The target is 2-dehydro-3-deoxy-D-gluconate 5-dehydrogenase from Alphaproteobacteria, and the sequence used here may be only one domain of it. The binder is a 115-residue nanobody (VHH), numbered sequentially along its chain rather than by an antibody scheme. All structures and changes in binding described here are computational predictions, not observations.

Target sequence: MTYPAFDLTGKTALVTGGNSGIGLGMAEALARADADICIWGTNEQKNSLASEKLTRHGIKVLALQCDVAVETAVEDAFAKTLDALGQVDAWFCQCRCRRVGQVLR

Starting nanobody: QVQLQESGGGLVQAGGSLRLSCAVSGITVSDAAMYWYRQAPGKQRELVAIIYRRGDLEYADSAKGRFTISRDNTKNTVYLQMDNLKPEDTAVYYCNAFIDRRDYWGQGTQVTVSS

Here is the predicted structure of the unmutated complex.
Amino acid sequence: MTYPAFDLTGKTALVTGGNSGIGLGMAEALARADADICIWGTNEQKNSLASEKLTRHGIKVLALQCDVAVETAVEDAFAKTLDALGQVDAWFCQCRCRRVGQVLR
Amino acid sequence: QVQLQESGGGLVQAGGSLRLSCAVSGITVSDAAMYWYRQAPGKQRELVAIIYRRGDLEYADSAKGRFTISRDNTKNTVYLQMDNLKPEDTAVYYCNAFIDRRDYWGQGTQVTVSS
């Protein structure tokens, strides 16, 4: 049985919908554990404000505009996330995938 | 040994332009995600611009339409062209390279915009 460490130094978390609400709360918790954070959200103003809050924890923060319902936007945002942060160790999704993603598997 | 050296800062009147340079040694700039950050007195460091390894660009809201990040692989140098400068752009500007999951930082260059 593996106990997860609360120290996430050297780890990178992606939180979709991480610019407000529960998603931002999760991103802040991960940042307190020293994870680098990428958030995706559609609202650039909320993204900017969330990035400012997350940066206060002394970790690397990337906030990208991304509509997760659009496959090409997701592919582009994920490539940028990997390029800028090197890896994604955990992905937290706060929005439902498109119906197409559920059906087509 | 990865080293980044910023230059091109200085004093400029509002509405003016500056071009910052970040000379890089020890790595090839196209192998790294390259960033410009800035930090004004009493404020936390903020992202200004990114050029991704693939060449895609990203800008902070405060920089859009006024600043342009670019790189010159022949000179192994990253640039930040800053146009229509405003007093609120006054800060120390830092170049950052991210490669192999490690960050490398320059020492920064001061930009001061007078009204």

The site centres on a target helix carrying D76, K80, D83, A84 and L85, followed by a loop with G86 and Q87. Target K60, in another loop, and E44, in another helix, add further charges. At the start, the nanobody's CDR1 and CDR2 lie against the first helix, CDR3 covers its end and reaches K60, and the framework meets E44. Each trial makes one or more replacements in the parent, the best design up to that point, and is compared with it.

The first trial, I50R in CDR2, is expected to reduce affinity. Binder I50 only grazes target L62, and with arginine the complex has no reliable placement. A long, charged side chain probably fits poorly beside this nonpolar part of the target. The starting design remains the parent.

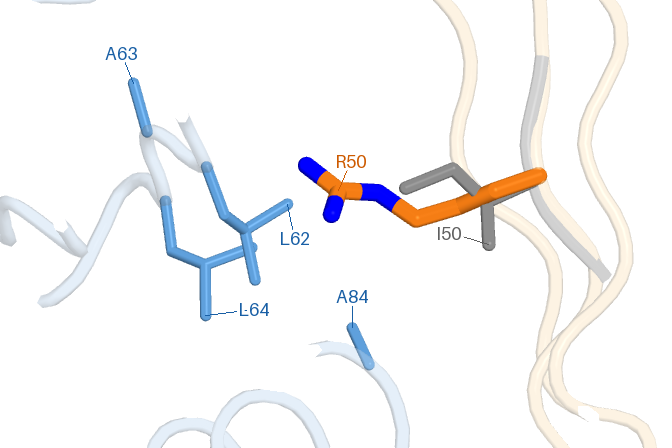
I50R overlaid on the parent's pose near target L62, A63, L64 and A84, with the old side chain gray, the new one orange and target residues blue. Here and below, any dashes link polar atoms that lie close in one sampled model; only those that persist from model to model count as bonds in the text.

With A33N/D103H, the modelled interface deteriorates. In the parent, A33 of CDR1 rests against target D83, and D103 of CDR3 forms a salt bridge with target K60. The variant enlarges the first side chain and removes the negative charge of the second. Its binding mode is uncertain, either replacement could be responsible, and neither is kept.

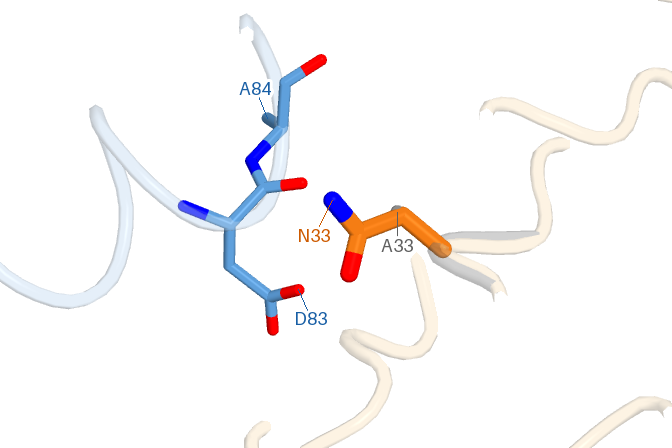
A33N overlaid on the parent's pose beside target D83 and A84.

R54Y/E58D, both in CDR2, is also expected to reduce affinity. Binder R54 lightly brushes target A79 and D83, while binder E58 pairs with target K80. Tyrosine removes a positive charge near an acidic residue, and aspartate shortens the reach toward the lysine. No dependable pose emerges to separate these effects, and the pair is dropped.

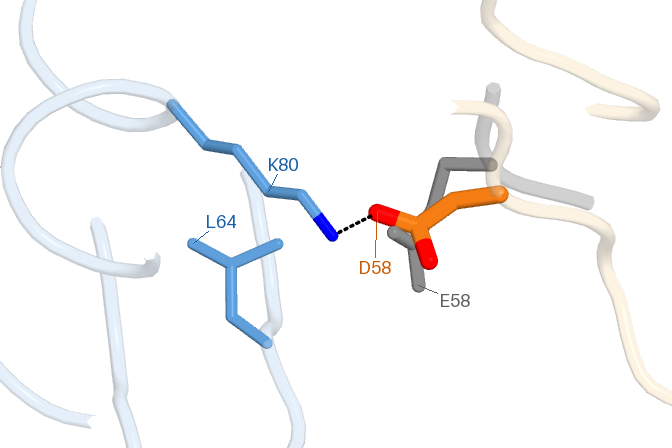
E58D with target L64 and K80.

The modelled interface deteriorates with D56H in CDR2. Binder D56 lies against target K80 but also close to the like charge of target D76. Histidine would ease that repulsion, yet the variant does not settle into a clear position. The aspartate, which stays, may gain more from the nearby lysine than it loses to D76.

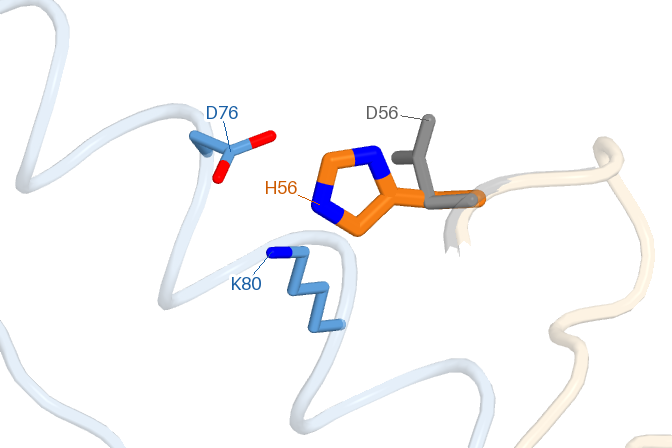
D56H overlaid on the parent's pose near target D76 and K80.

Y35M in CDR1 is expected to enhance affinity greatly. Binder Y35 donates a hydrogen bond to the backbone of target A84, whereas methionine loses that bond and makes only glancing contact with target K60. Elsewhere, framework Q44 comes to rest on target R56. The local contacts do not explain so large a gain, though a slimmer, flexible side chain may let the nanobody seat better. This variant becomes the parent.

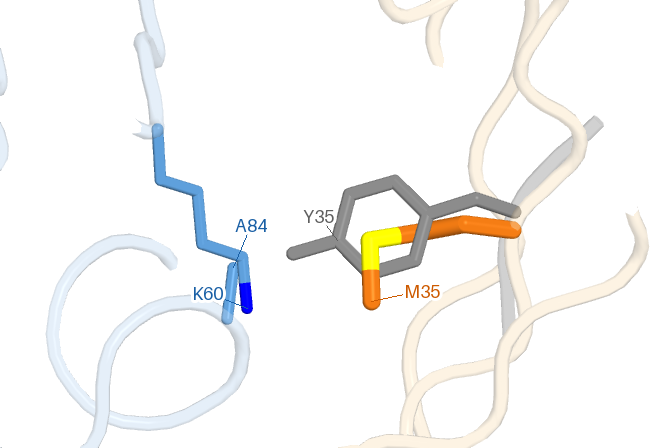
Y35M with target K60 and A84.

D100N in CDR3 leaves the modelled interface essentially unchanged. Neither aspartate nor asparagine makes a lasting contact with the target, so the charge here appears to matter little. The parent keeps D100.

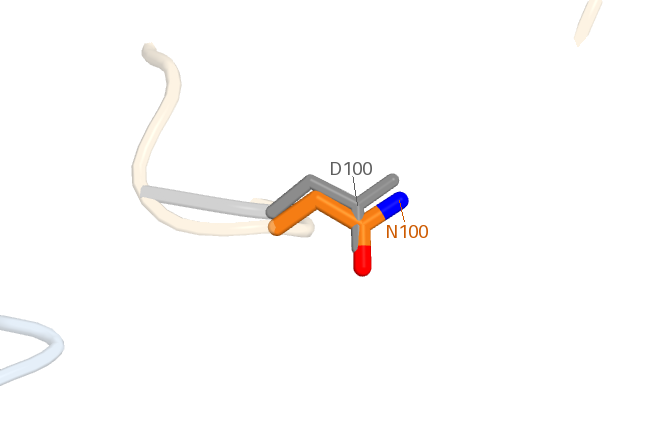
D100N, with no target residue close enough to be drawn.

For I50P/Y52F in CDR2, the modelled interface deteriorates sharply. In this parent, I50 just reaches target A84, and Y52 lies across target K80 and D83. Proline removes a backbone hydrogen-bond donor and may distort the base of CDR2, while phenylalanine lacks the hydroxyl that could suit those charged neighbours. The variant cannot be placed with confidence and is discarded, with the share of each replacement unknown.

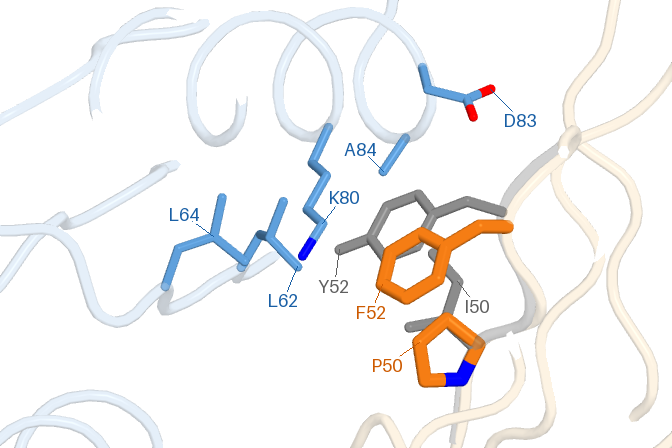
Y52F and I50P overlaid on the parent's pose near target L62, L64, K80, D83 and A84.

I50Q alone is expected to reduce affinity greatly. The light contact between binder I50 and target A84 gives way to an ill-defined complex. Together with the arginine result, this suggests that the position needs a nonpolar side chain, perhaps to support the nanobody's own binding surface as much as to touch the target. Isoleucine stays.

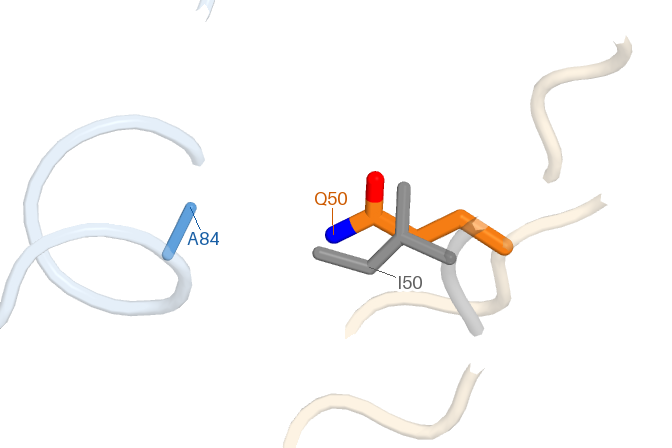
I50Q beside target A84.

I50N/E58L likewise brings a large deterioration in the modelled interface. Asparagine puts another polar group where I50 approaches target A84, and leucine cannot form the salt bridge that binder E58 makes with target K80. Both are plausible costs, but the pose is unresolved and neither is isolated. The parent is unchanged.

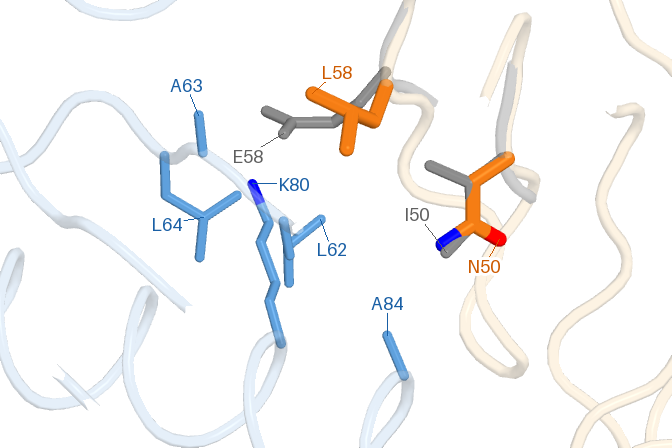
E58L and I50N overlaid on the parent's pose near target L62, A63, L64, K80 and A84.

M35Y/F98R is expected to leave affinity about where it is. The restored tyrosine lies against target K60 and A84 and regains its bond to the A84 backbone. In CDR3, F98 covers target A84, L85 and G86. Arginine instead forms a salt bridge with target D36, bonds to the L85 backbone and presses against L85 and the like-charged K60. Binder Q44 and N96 add hydrogen bonds to the target's R56 backbone and K60, respectively. These extra bonds bring no net benefit, possibly because the two replacements offset each other, and the pair is not adopted.

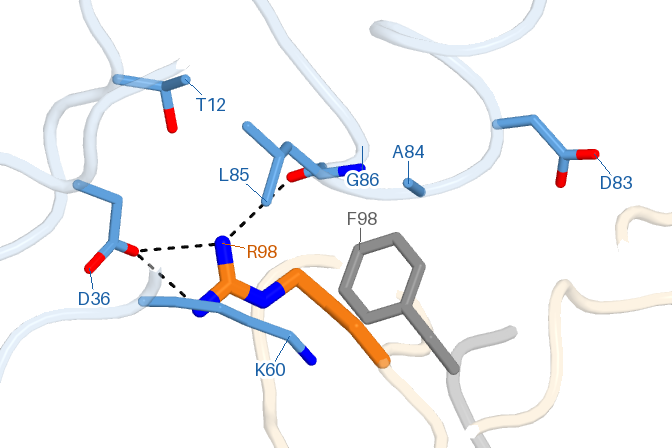
F98R among target D36, K60, A84, L85 and G86.

The modelled interface deteriorates severely with A33F/R54K. Binder A33 sits against target D83, and in this parent R54 forms a salt bridge with target D76. A phenyl ring may be too bulky for the alanine's space, and lysine keeps the charge but loses arginine's broad hydrogen-bonding group. With no trustworthy pose the cause stays open, and both original residues are retained.

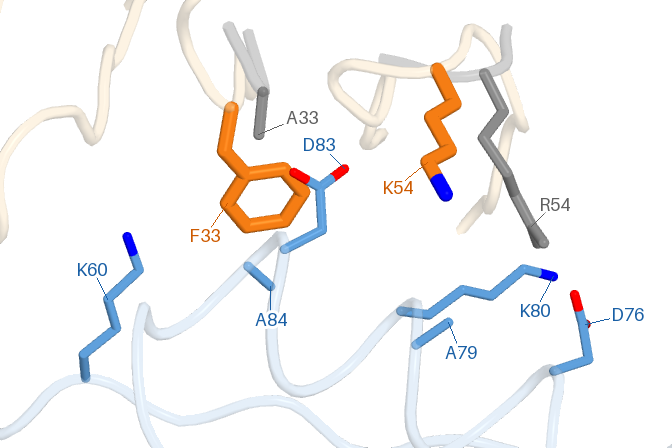
A33F and R54K with target K60, D76, K80, D83 and A84.

E58D/R101K is expected to enhance affinity. Binder D58 preserves the salt bridge to target K80 with a shorter side chain. In CDR3, R101 touches and hydrogen-bonds to target Q87, while the lysine lies against target G86. Binder D56 also no longer sits close to target D76, which may relieve repulsion. Neither replacement can be credited alone, but aspartate is evidently tolerated at position 58 in this setting. Both are carried forward.

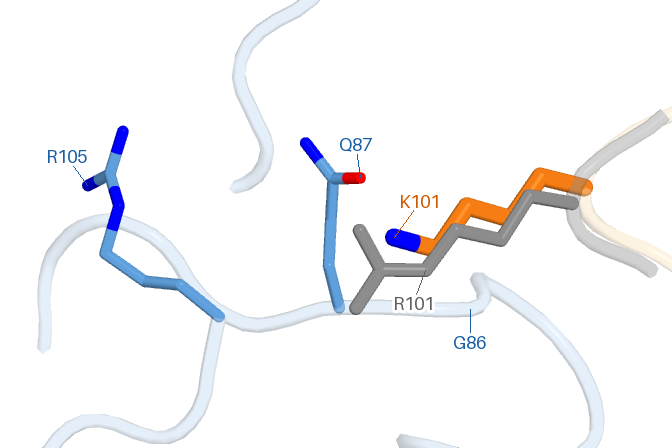
R101K near target G86, Q87 and R105.

With Y52P, the modelled interface deteriorates greatly. The binder's tyrosine ring had covered target K80 and D83, and without it the complex has no well-defined arrangement. Proline offers much less surface and constrains the CDR2 backbone, either of which could matter. The replacement is rejected.

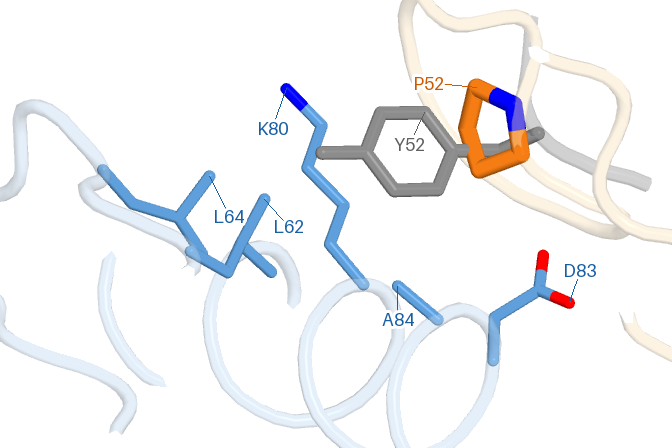
Y52P overlaid on the parent's pose near target K80, D83 and A84.

A large reduction in affinity is also expected from Y52I. Isoleucine is hydrophobic and avoids proline's backbone restriction, yet the placement is again uncertain. This suggests that lying across target K80 and D83 takes tyrosine's flat ring, its hydroxyl or both. The parent keeps Y52.

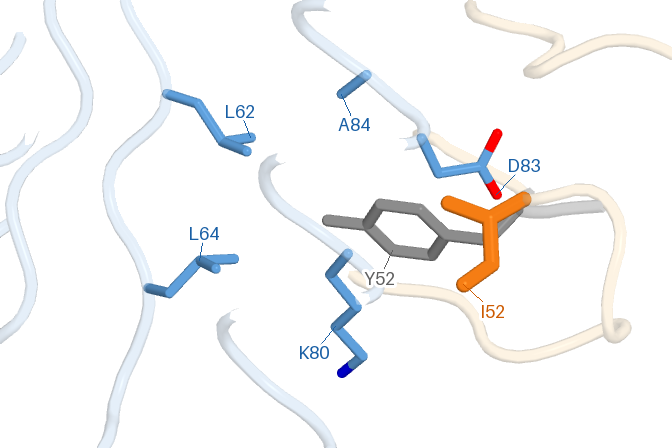
Y52I overlaid on the parent's pose near target K80, D83 and A84.

F98R on its own improves the modelled interface. Phenylalanine's contacts with target A84, L85 and G86 are again exchanged for a salt bridge to D36, a bond to the L85 backbone and packing against L85 and K60. The new polar bonds apparently outweigh the nearby positive charge of K60. Binder Y37, Q44 and I50 also settle against target K60, G58 and A84, respectively, while binder K101 leaves target G86. This design is the new parent.

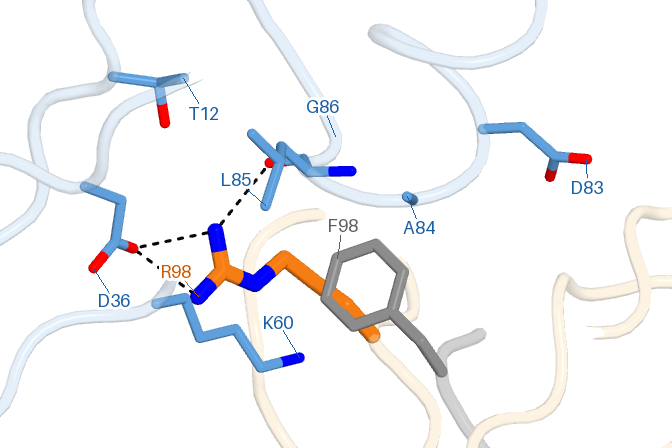
F98R with target D36, K60, A84, L85 and G86.

The reversion M35Y is expected to reduce affinity. Methionine only skims target K60 and A84, whereas tyrosine packs against both and bonds to the A84 backbone. However, the contacts just gained by binder Y37, Q44 and I50 all disappear. The ring seems to make its own contacts at its neighbours' expense, which could also explain why M35Y/F98R gave no gain. M35 stays.

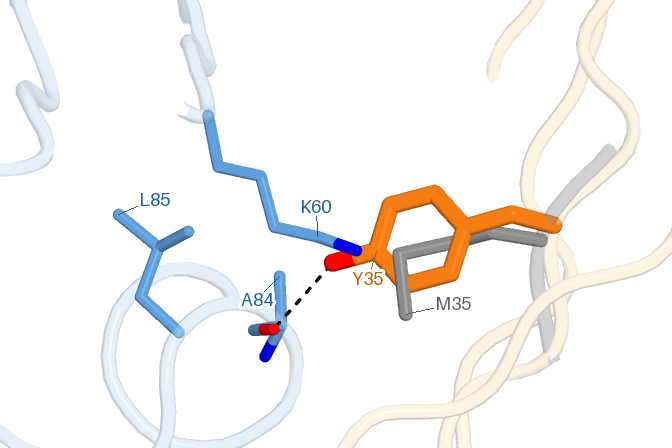
M35Y with target K60, A84 and L85.

With R98Y/K101R, the modelled interface deteriorates markedly. Binder Y98 covers target A84, L85 and G86 and keeps the bond to the L85 backbone, but loses the salt bridge to D36. At binder position 101, lysine in this parent and arginine in the variant both touch and hydrogen-bond to target Q87. The lost salt bridge may contribute, but the contacts do not account for the size of the drop. Neither replacement is kept.

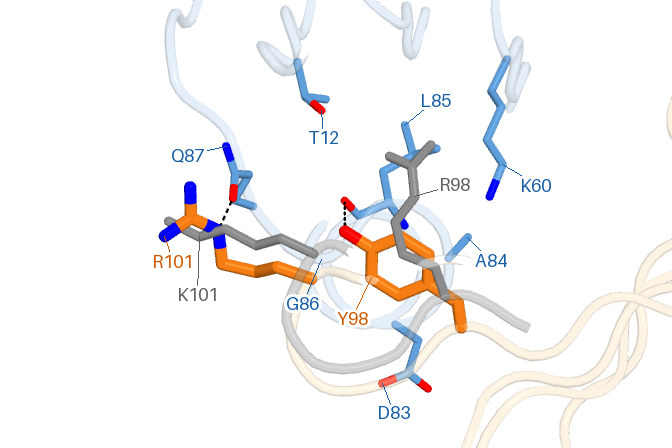
R98Y and K101R near target K60, A84, L85, G86 and Q87.

R53S/R98M is expected to enhance affinity. In CDR2, R53 packs against target D83 and forms a salt bridge with it. Serine gives these up for a side-chain hydrogen bond to D83, and the hydrogen bond from the binder's backbone persists. Binder M98 loses arginine's bonds to target D36 and L85, but escapes the repulsion from K60 and lies over A84, L85 and G86. Binder K101 stops packing against target Q87. A compact polar residue and a flexible nonpolar one may simply fit better, although their separate effects are unknown. Both are kept.

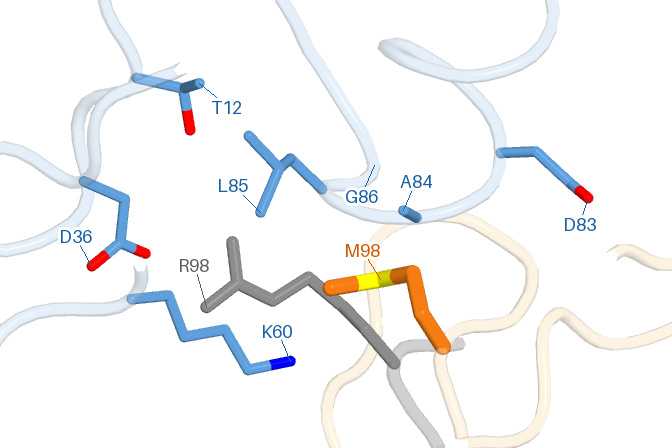
R98M with target D36, K60, A84, L85 and G86.

This variant is the best design overall. It carries Y35M/R53S/E58D/F98M/R101K relative to the start, and its modelled interface is greatly improved and confidently placed.

Final nanobody: QVQLQESGGGLVQAGGSLRLSCAVSGITVSDAAMMWYRQAPGKQRELVAIIYSRGDLDYADSAKGRFTISRDNTKNTVYLQMDNLKPEDTAVYYCNAMIDKRDYWGQGTQVTVSS

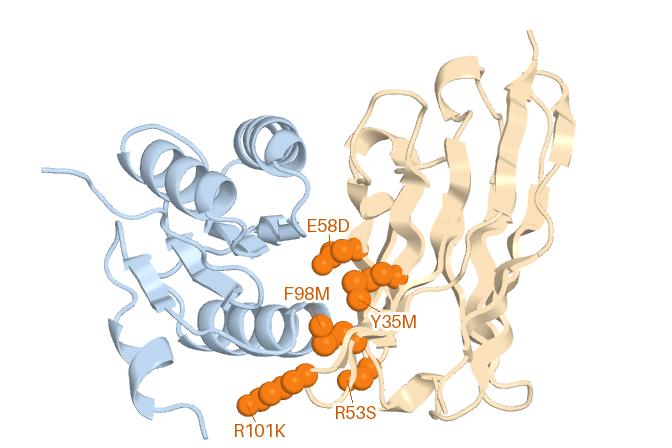
The whole final complex, with the target pale blue, the binder pale orange and side chains that differ from the start as orange spheres.

For this target, the predictions favor a binder that covers the helix from D76 to L85 and complements the charges around it. Binder Y52 lies across target K80 and D83, supported by a small A33 and by hydrogen bonds from position 53 to D83. Acidic binder residues 56 and 58 meet target K80, while binder R54, K64 and D103 pair with target D76, E44 and K60, respectively. Nonpolar I50 sits against target A84, and methionine is preferred to tyrosine at binder position 35, where it appears to leave room for neighbouring contacts. At binder position 98, by the helix end, the best results come with long, flexible side chains: arginine reaching target D36, or methionine, tested only alongside S53, covering A84 to G86.

The predictions argue against polar or charged residues at binder position 50, loss of the tyrosine at 52 and histidine at 56. Larger residues at 33 and loss of the arginine at 54 also look unfavorable, though these were tested only in pairs. An extra hydrogen bond or salt bridge is not enough by itself, and seems to help only when the rest of the interface can still fit closely.